# Fitting a nanobody to a Lactobacillaceae surface protein

A tryptophan, one residue from the end of the chain, was the landmark of the binding site studied here. It lay in a loop of the target, an aggregation promoting factor-like surface protein from Lactobacillaceae, and the binder was a nanobody. All structures and changes in binding came from computer predictions rather than laboratory measurements.

Target sequence: MNYTPKTTTTSSYSSTATGSEASAKAWIASKESGGSYSARNGQYVGKYQLSSSYLNGDYSAANQERVADNYVKSRYGSWSAAKSFWQANGWY

Starting nanobody: QVQLVESGGGLVQPGGRLRLSCAASGFDFDIVVMQWYRQSPGTERELVAAINDLGDKTDYGDSVKGRFTISRDNAKTTVYLEMNSLKPEDTATYYCSAIWYGKNYWGRGTQVTVSS

Modelled complex:
């Protein structure tokens, strides 16, 4: 008989992107940083290559995910729309 | 309510120049990508230029690269299109556009006519 403890703990942030949105988000991350939370290109930092000013000094993976989701929502409305924009323009 | 108001269009000779302006209000201008599109009768709107919120990343349609420059002044909530070496093919209605919370907002457009 397997013993499996129940886990109900939620960490500080989990992205709401699922399905095709999660795929578009991953596509952008791959293009921007190769998926690395430690990538840096001038003021653009992390997995999603956002301006360091948007992170407000918190470079944790959880904050990078939260800020990226908010960045895309407030501008493009969705990760799919952000991907389409990136494909047309080479940035987002 | 969102407003985008283009100005600066007109009639110019080939090889001439114009500067378009787009005054924006009713949204958080500092966080949005701004774009210029153009459309001739019977065609779809075509991207002319885009500029990111910080002003340090741009893109241009292939037919205007090297001739047109997009810029923005966030203090004046205004985006500009400097158009040089104008050609008859640049004749179109030029539209300022913003994307905010997934919705596209458009101005009424300003006419540019390049003719001898």

Residues were numbered sequentially along each chain, not by an antibody scheme. The nanobody's three binding loops, CDR1, CDR2 and CDR3, all reached the site. The target's W91 touched the binder's V33 in CDR1 and several residues of CDR2. CDR2 also met the target's Y44 and formed a salt bridge with its R75, while CDR3 ran along the target's backbone at S74 and R75.

Each trial made several swaps in the template, meaning the best design so far, and was compared with it.

## The rim and the CDR2 face

Trial 1 combined D30→S in CDR1 with N104→T in CDR3, and the variant was predicted to preserve affinity. Neither position touched the target steadily, before or after, which probably explained the tolerance. The starting design remained the template.

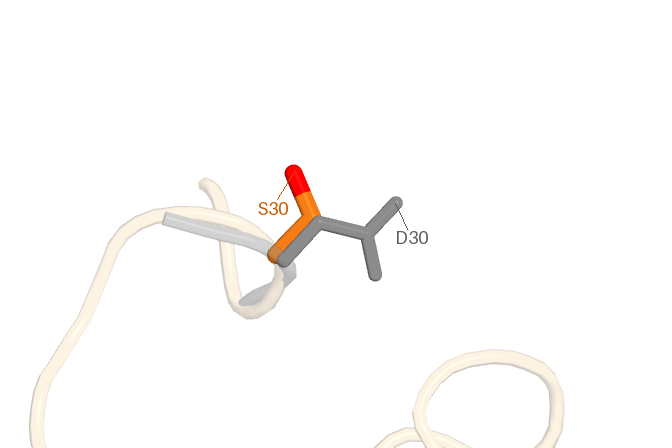
D30→S, with no target residue near enough to draw; close-ups show the old side chain in gray, the new one in orange and target residues in blue. The close-ups each come from a single predicted structure, whose polar contacts are dashed; the text follows the consensus of the predictions, so the two can differ.

In trial 2, following D56→E and D59→G in CDR2, the target was expected to be bound less well than by the template. The longer glutamate kept the hydrogen bonds to target Q43 and Y44 but stopped packing against Y44. Glycine, lacking a side chain, only grazed target N89, where aspartate had rested. A new contact between binder A50 and target F85 apparently did not compensate, and both swaps were dropped.

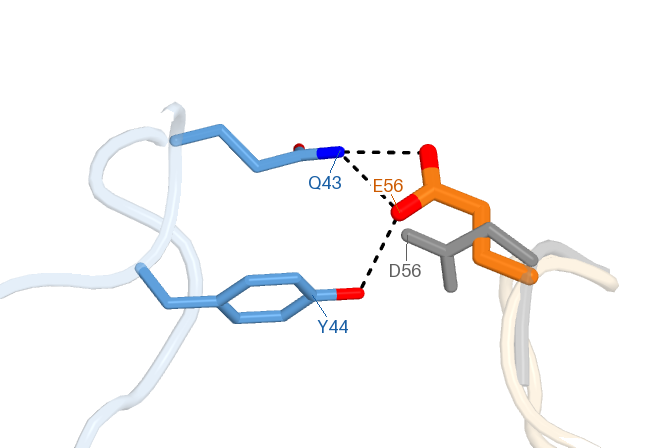
D56→E beside target Q43 and Y44.

## CDR3 and its neighbours along the target helix

For trial 3, which paired D59→G with Y101→D in CDR3, the predicted affinity declined. Position 59 again lost its packing on target N89. Aspartate 101 kept the backbone hydrogen bond to target S74 but not the tyrosine's packing there. Glycine 59, common to two weaker variants, was a plausible cause, though it was never tested alone. Neither swap was kept.

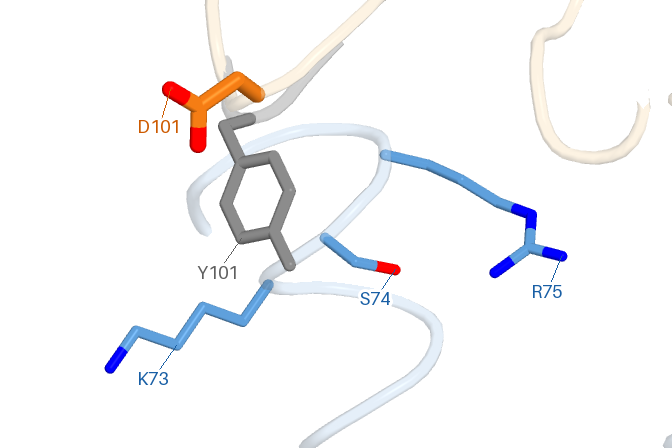
Y101→D beside target K73, S74 and R75.

Trial 4 set a variant with Q35→S, D53→E and Y101→N against the template, and its modelled binding was far inferior. Serine 35 gave up a faint CDR1 contact with target F85, and asparagine 101 held target S74 only through the backbone. Glutamate 53 kept the hydrogen bond to target Y54 and the salt bridge to R75, and added packing on Y54. These modest shifts did not explain so large a loss. The template stood.

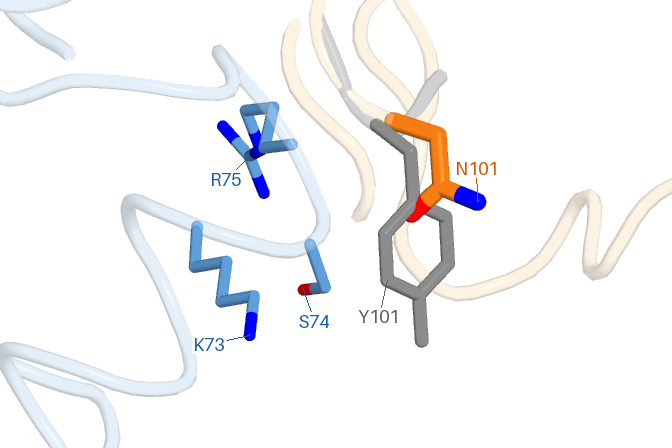
Y101→N near target K73, S74 and R75.

With L54→P, T58→Y and G102→D in place in trial 5, predicted binding was much weaker. The template had packed L54 on target Y44 and made backbone hydrogen bonds from T58 to target W91 and from G102 to target R75. The variant could not be placed reliably. Adding a proline and removing a glycine both restrict a backbone, so either might have distorted its loop. All three swaps were discarded.

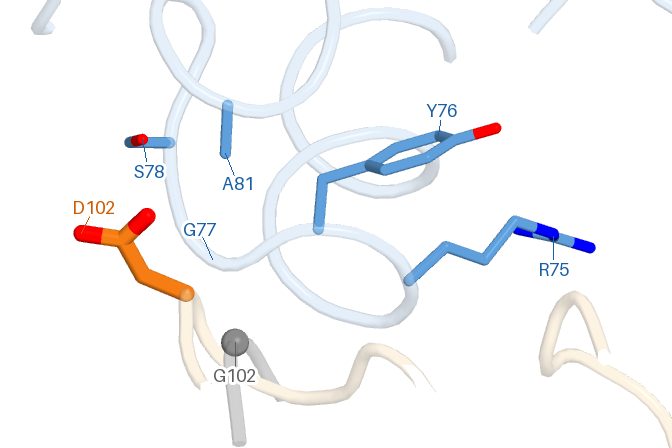
G102→D beside target R75, Y76, G77, S78 and A81.

Trial 6 made W100→H and Y101→S in CDR3, which were predicted to make little difference to binding. Histidine, like tryptophan, only brushed target S74 and R75. Serine lost the packing on S74, but its backbone bonded to both residues, and binder I31 gained packing on R75. The ring at 101 therefore seemed dispensable in this setting. The template was unchanged.

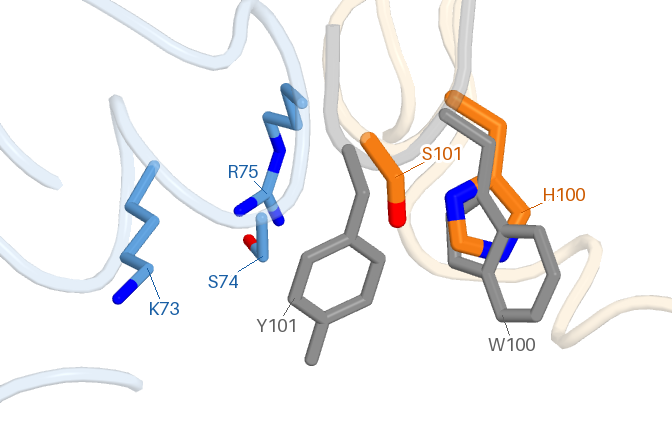
W100→H and Y101→S beside target K73, S74 and R75.

## Around the target's R75 and W91

The variant in trial 7, I31→Y in CDR1 with T58→M in CDR2, was rated by the prediction as affinity-preserving. The backbone hydrogen bonds from 31 to target R75 and from 58 to target W91 both survived, and tyrosine added packing on R75. Bonds made by the main chain can outlast a change of side chain, as they apparently did here. Neither swap was adopted.

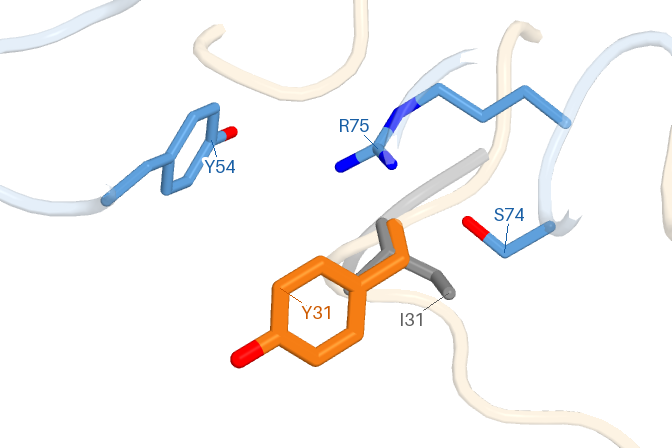
I31→Y beside target Y54, S74 and R75.

Following V33→A and N52→R in trial 8, the target was predicted to be bound far more weakly. Alanine still touched target F85 and W91. Arginine kept asparagine's contacts with target Y44 and W91 and even reached the backbone of Y92. However, hydrogen bonds vanished between binder D56 and target Q43, and between binder G102 and target R75. The long arginine or the smaller alanine may have shifted the fit. Both were rejected.

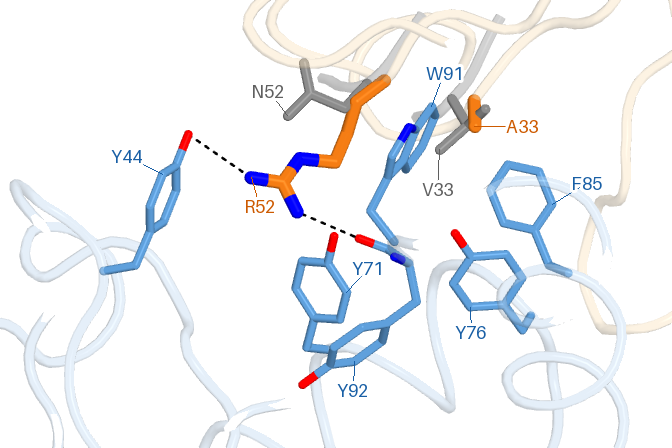
V33→A and N52→R among target Y44, Y71, Y76, F85, W91 and Y92.

For N52→F with Y101→N, in trial 9, the computed affinity fell sharply. No dependable binding arrangement emerged. Phenylalanine could not have supplied the side-chain hydrogen bond that suited N52 to target Y44, but asparagine 101 had also appeared in an earlier large loss, so the cause remained uncertain. The starting design was still the template.

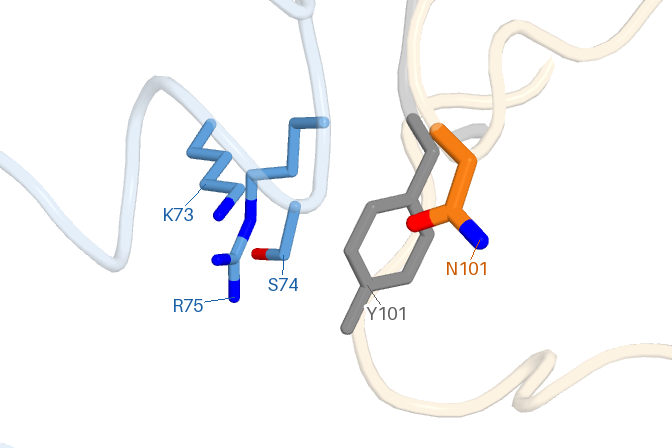
Y101→N laid onto the template's pose, beside target K73, S74 and R75.

## The target's aromatic surfaces

Trial 10 compared a variant carrying V33→I and I99→L with the template, and its predicted binding was superior. Isoleucine, one carbon larger than valine, kept target F85 and W91 and also reached R75 and Y76. In CDR3, leucine packed against target Y76 and F85, which isoleucine 99 had only skimmed, and binder Y101 gained contact with target K73. The two nonpolar side chains probably filled this aromatic patch more completely. The variant became the template.

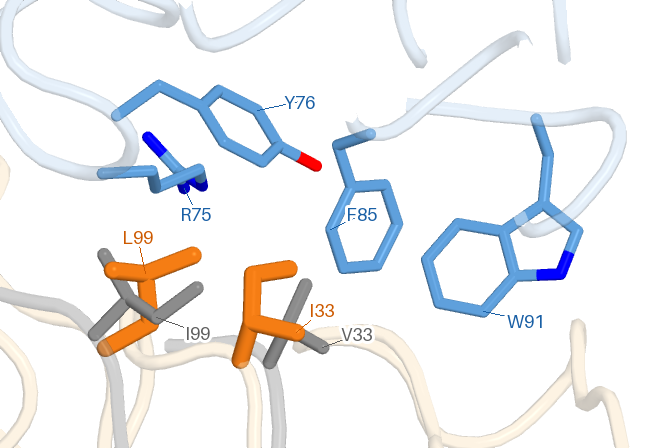
V33→I and I99→L beside target R75, Y76, F85 and W91.

With D56→H and L99→E in trial 11, modelled binding was far weaker than for the new template. The variant's position on the target was uncertain. It had replaced the aspartate that bonded to target Q43 and Y44, and put a charge where leucine had lain on target Y76 and F85. Burying a carboxylate against such rings is usually costly. Neither swap was retained.

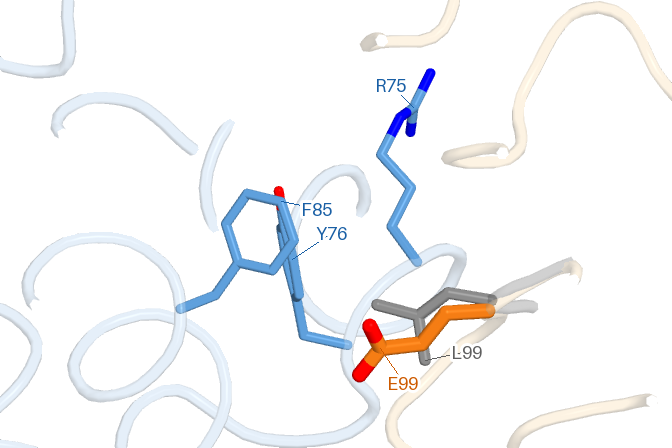
L99→E laid onto the template's pose, beside target R75, Y76 and F85.

Trial 12 introduced L54→F and D59→S in CDR2, which were predicted to strengthen binding. Leucine had touched only target Y44, whereas the broad phenylalanine ring covered Q43, Y44, S51 and Y54. Serine kept the packing on target N89 and added hydrogen bonds to N89 and W91, which glycine had not offered. Either swap could have contributed, and both passed into the template.

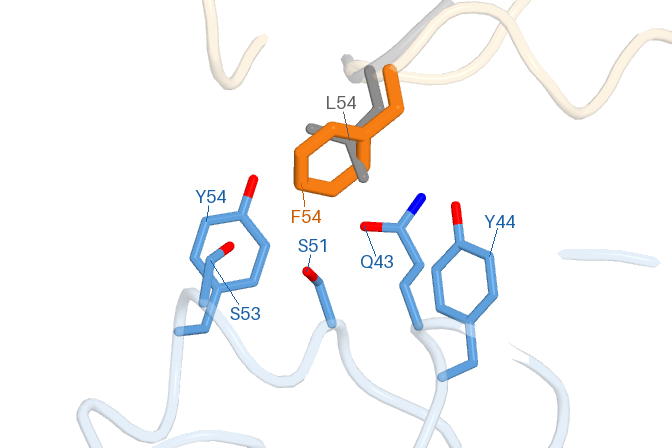
L54→F among target Q43, Y44, S51, S53 and Y54.

## The loops flanking the target's R75

The CDR3 variant of trial 13, L99→D with G102→L, was predicted to lower affinity greatly. Aspartate lost leucine's packing on target Y76 and scarcely reached R75. Leucine 102 leaned on target G77 but lacked glycine's backbone bond to R75. Hydrogen bonds from binder Y101 to target R75 and from binder S59 to target W91 also disappeared, suggesting a disturbance beyond the swapped positions. The template stayed as it was.

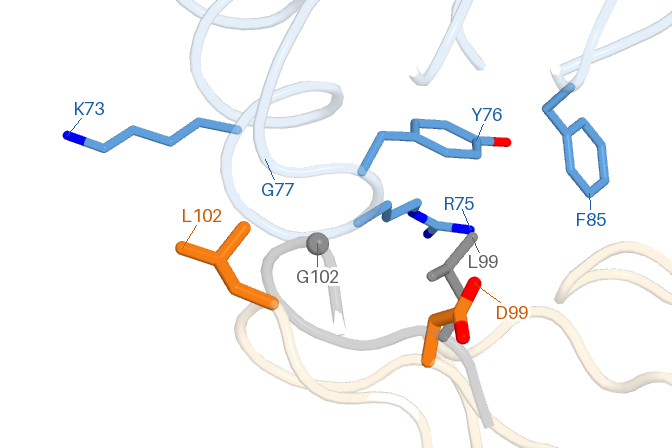
L99→D and G102→L beside target K73, R75, Y76, G77 and F85.

Following V32→L, M34→V and D53→E in trial 14, the target was expected to be bound better. Neither CDR1 position, 32 or 34, made steady contact before or after, and glutamate kept aspartate's bonds to target Y54 and R75. The gains lay elsewhere: binder Q35 packed on target F85, and binder W100 formed a backbone hydrogen bond with target R75. The loops may have settled differently. All three swaps were carried forward, including one that had been part of the large predicted loss in trial 4.

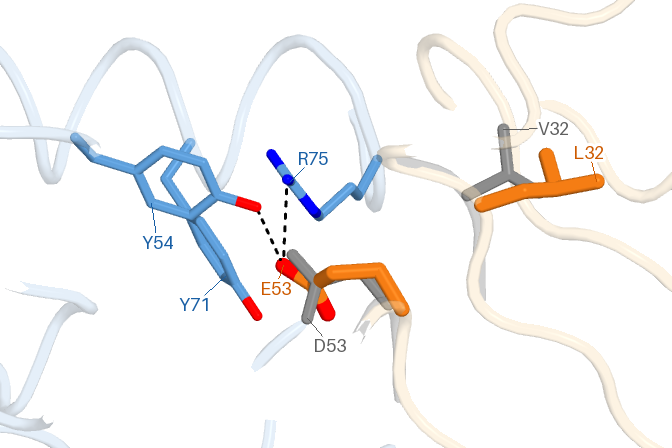
V32→L and D53→E, with target Y54, Y71 and R75.

## CDR2 on the target's Y44 and W91

For N52→S with K57→G, in trial 15, predicted affinity dropped steeply. Serine still touched target W91 but lost the hydrogen bond to Y44. Glycine gave up nearly all of lysine's packing on those two rings, and binder D56 lost its bond to target Q43. Shortening both side chains probably left this face poorly supported, and the swaps were discarded.

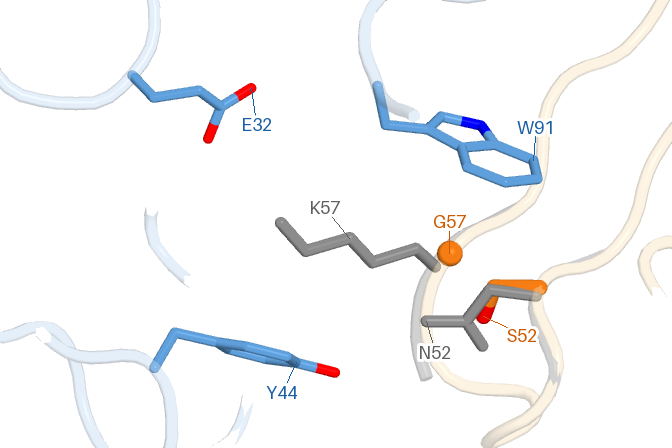
N52→S and K57→G beside target E32, Y44 and W91.

Trial 16 set K57→F with Y101→V against the template, and computed binding was inferior. Phenylalanine packed on target Y44 and W91, as lysine had. Valine kept its backbone bond to target S74 but lost the packing there and the bond to R75, as binder W100 also lost its bond to R75. A branched valine may have suited this stretch of backbone poorly. Neither swap was kept.

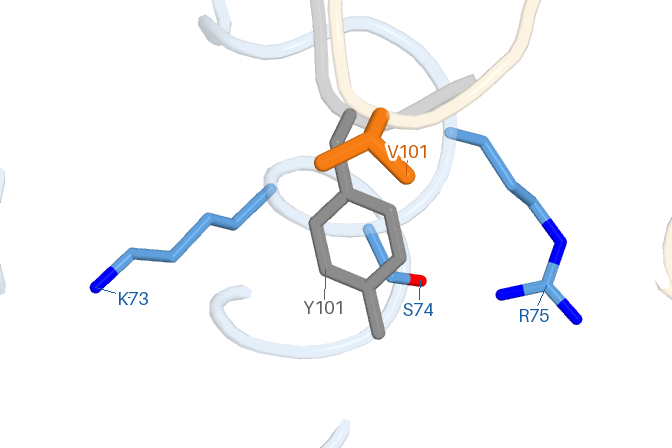
Y101→V beside target K73, S74 and R75.

## CDR3 at the end of the target helix

With I31→N and L99→F in trial 17, predicted binding was much weaker. No trustworthy complex was obtained. Polar asparagine replaced an isoleucine that by now packed on target R75, and a rigid phenylalanine may have been too bulky for leucine's place against target Y76 and F85. The template was retained.

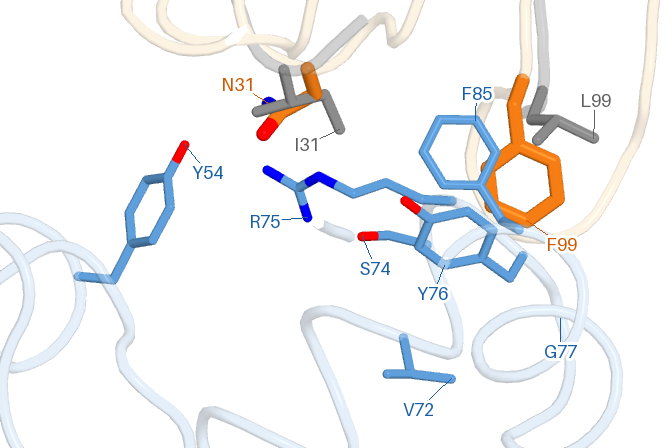
I31→N and L99→F laid onto the template's pose, with target residues including R75, Y76 and F85.

Trial 18 combined I51→F in CDR2 with Y101→S and G102→I, swaps predicted to weaken binding greatly. This variant also lacked a reliable pose. I51 had only grazed target W91, and serine 101 had been tolerated earlier. Suspicion fell on the loss of G102, whose backbone bonded to target R75, although a bulky ring at 51 could also have disturbed the fold. None was adopted.

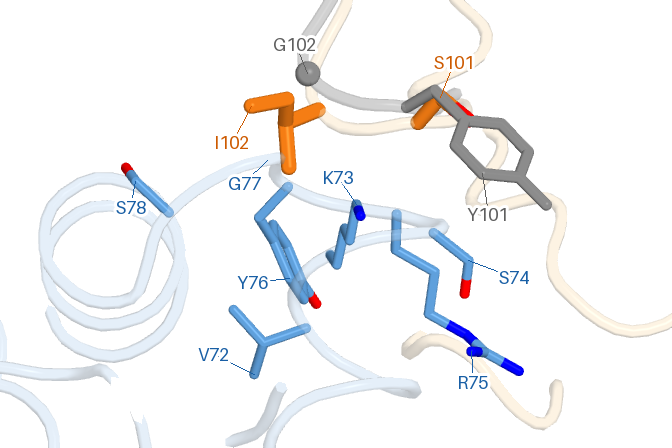
Y101→S and G102→I laid onto the template's pose, beside target V72 through S78.

## The whole interface

The best design was the template from trial 14, carrying V32→L, V33→I, M34→V, D53→E, L54→F, D59→S and I99→L. It was predicted to bind far better than the starting nanobody, with a confidently modelled interface.

Final nanobody: QVQLVESGGGLVQPGGRLRLSCAASGFDFDILIVQWYRQSPGTERELVAAINEFGDKTSYGDSVKGRFTISRDNAKTTVYLEMNSLKPEDTATYYCSALWYGKNYWGRGTQVTVSS

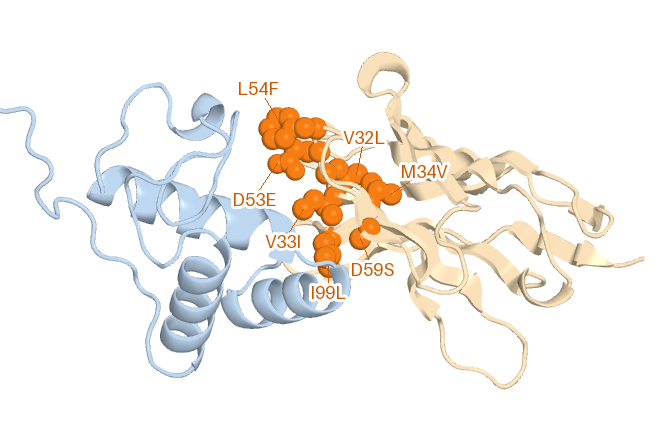
The final complex, with the target in pale blue, the binder in pale orange and side chains that differ from the start as orange spheres.

Because no swap was tested alone, the preferences of single positions remained inferences. The predictions favored medium-sized nonpolar side chains, the binder's I33 and L99, against target Y76 and F85. On CDR2 they favored a ring at 54 spanning target Y44 and Y54, and a small hydrogen-bonding serine at 59 beside target N89 and W91. The binder's N52 and D56 supplied hydrogen bonds to target Y44, with K57 lying against Y44 and W91. Target R75 was held by an acidic side chain at binder position 53 and by the backbones of 31 and 100 to 102.

The predictions counted against designs with an acid or a phenylalanine at 99, glycine at 57 or 59, or aspartate, asparagine or valine at 101. Every variant that replaced the binder's N52 or G102 suffered a large predicted loss, so both were best left in place.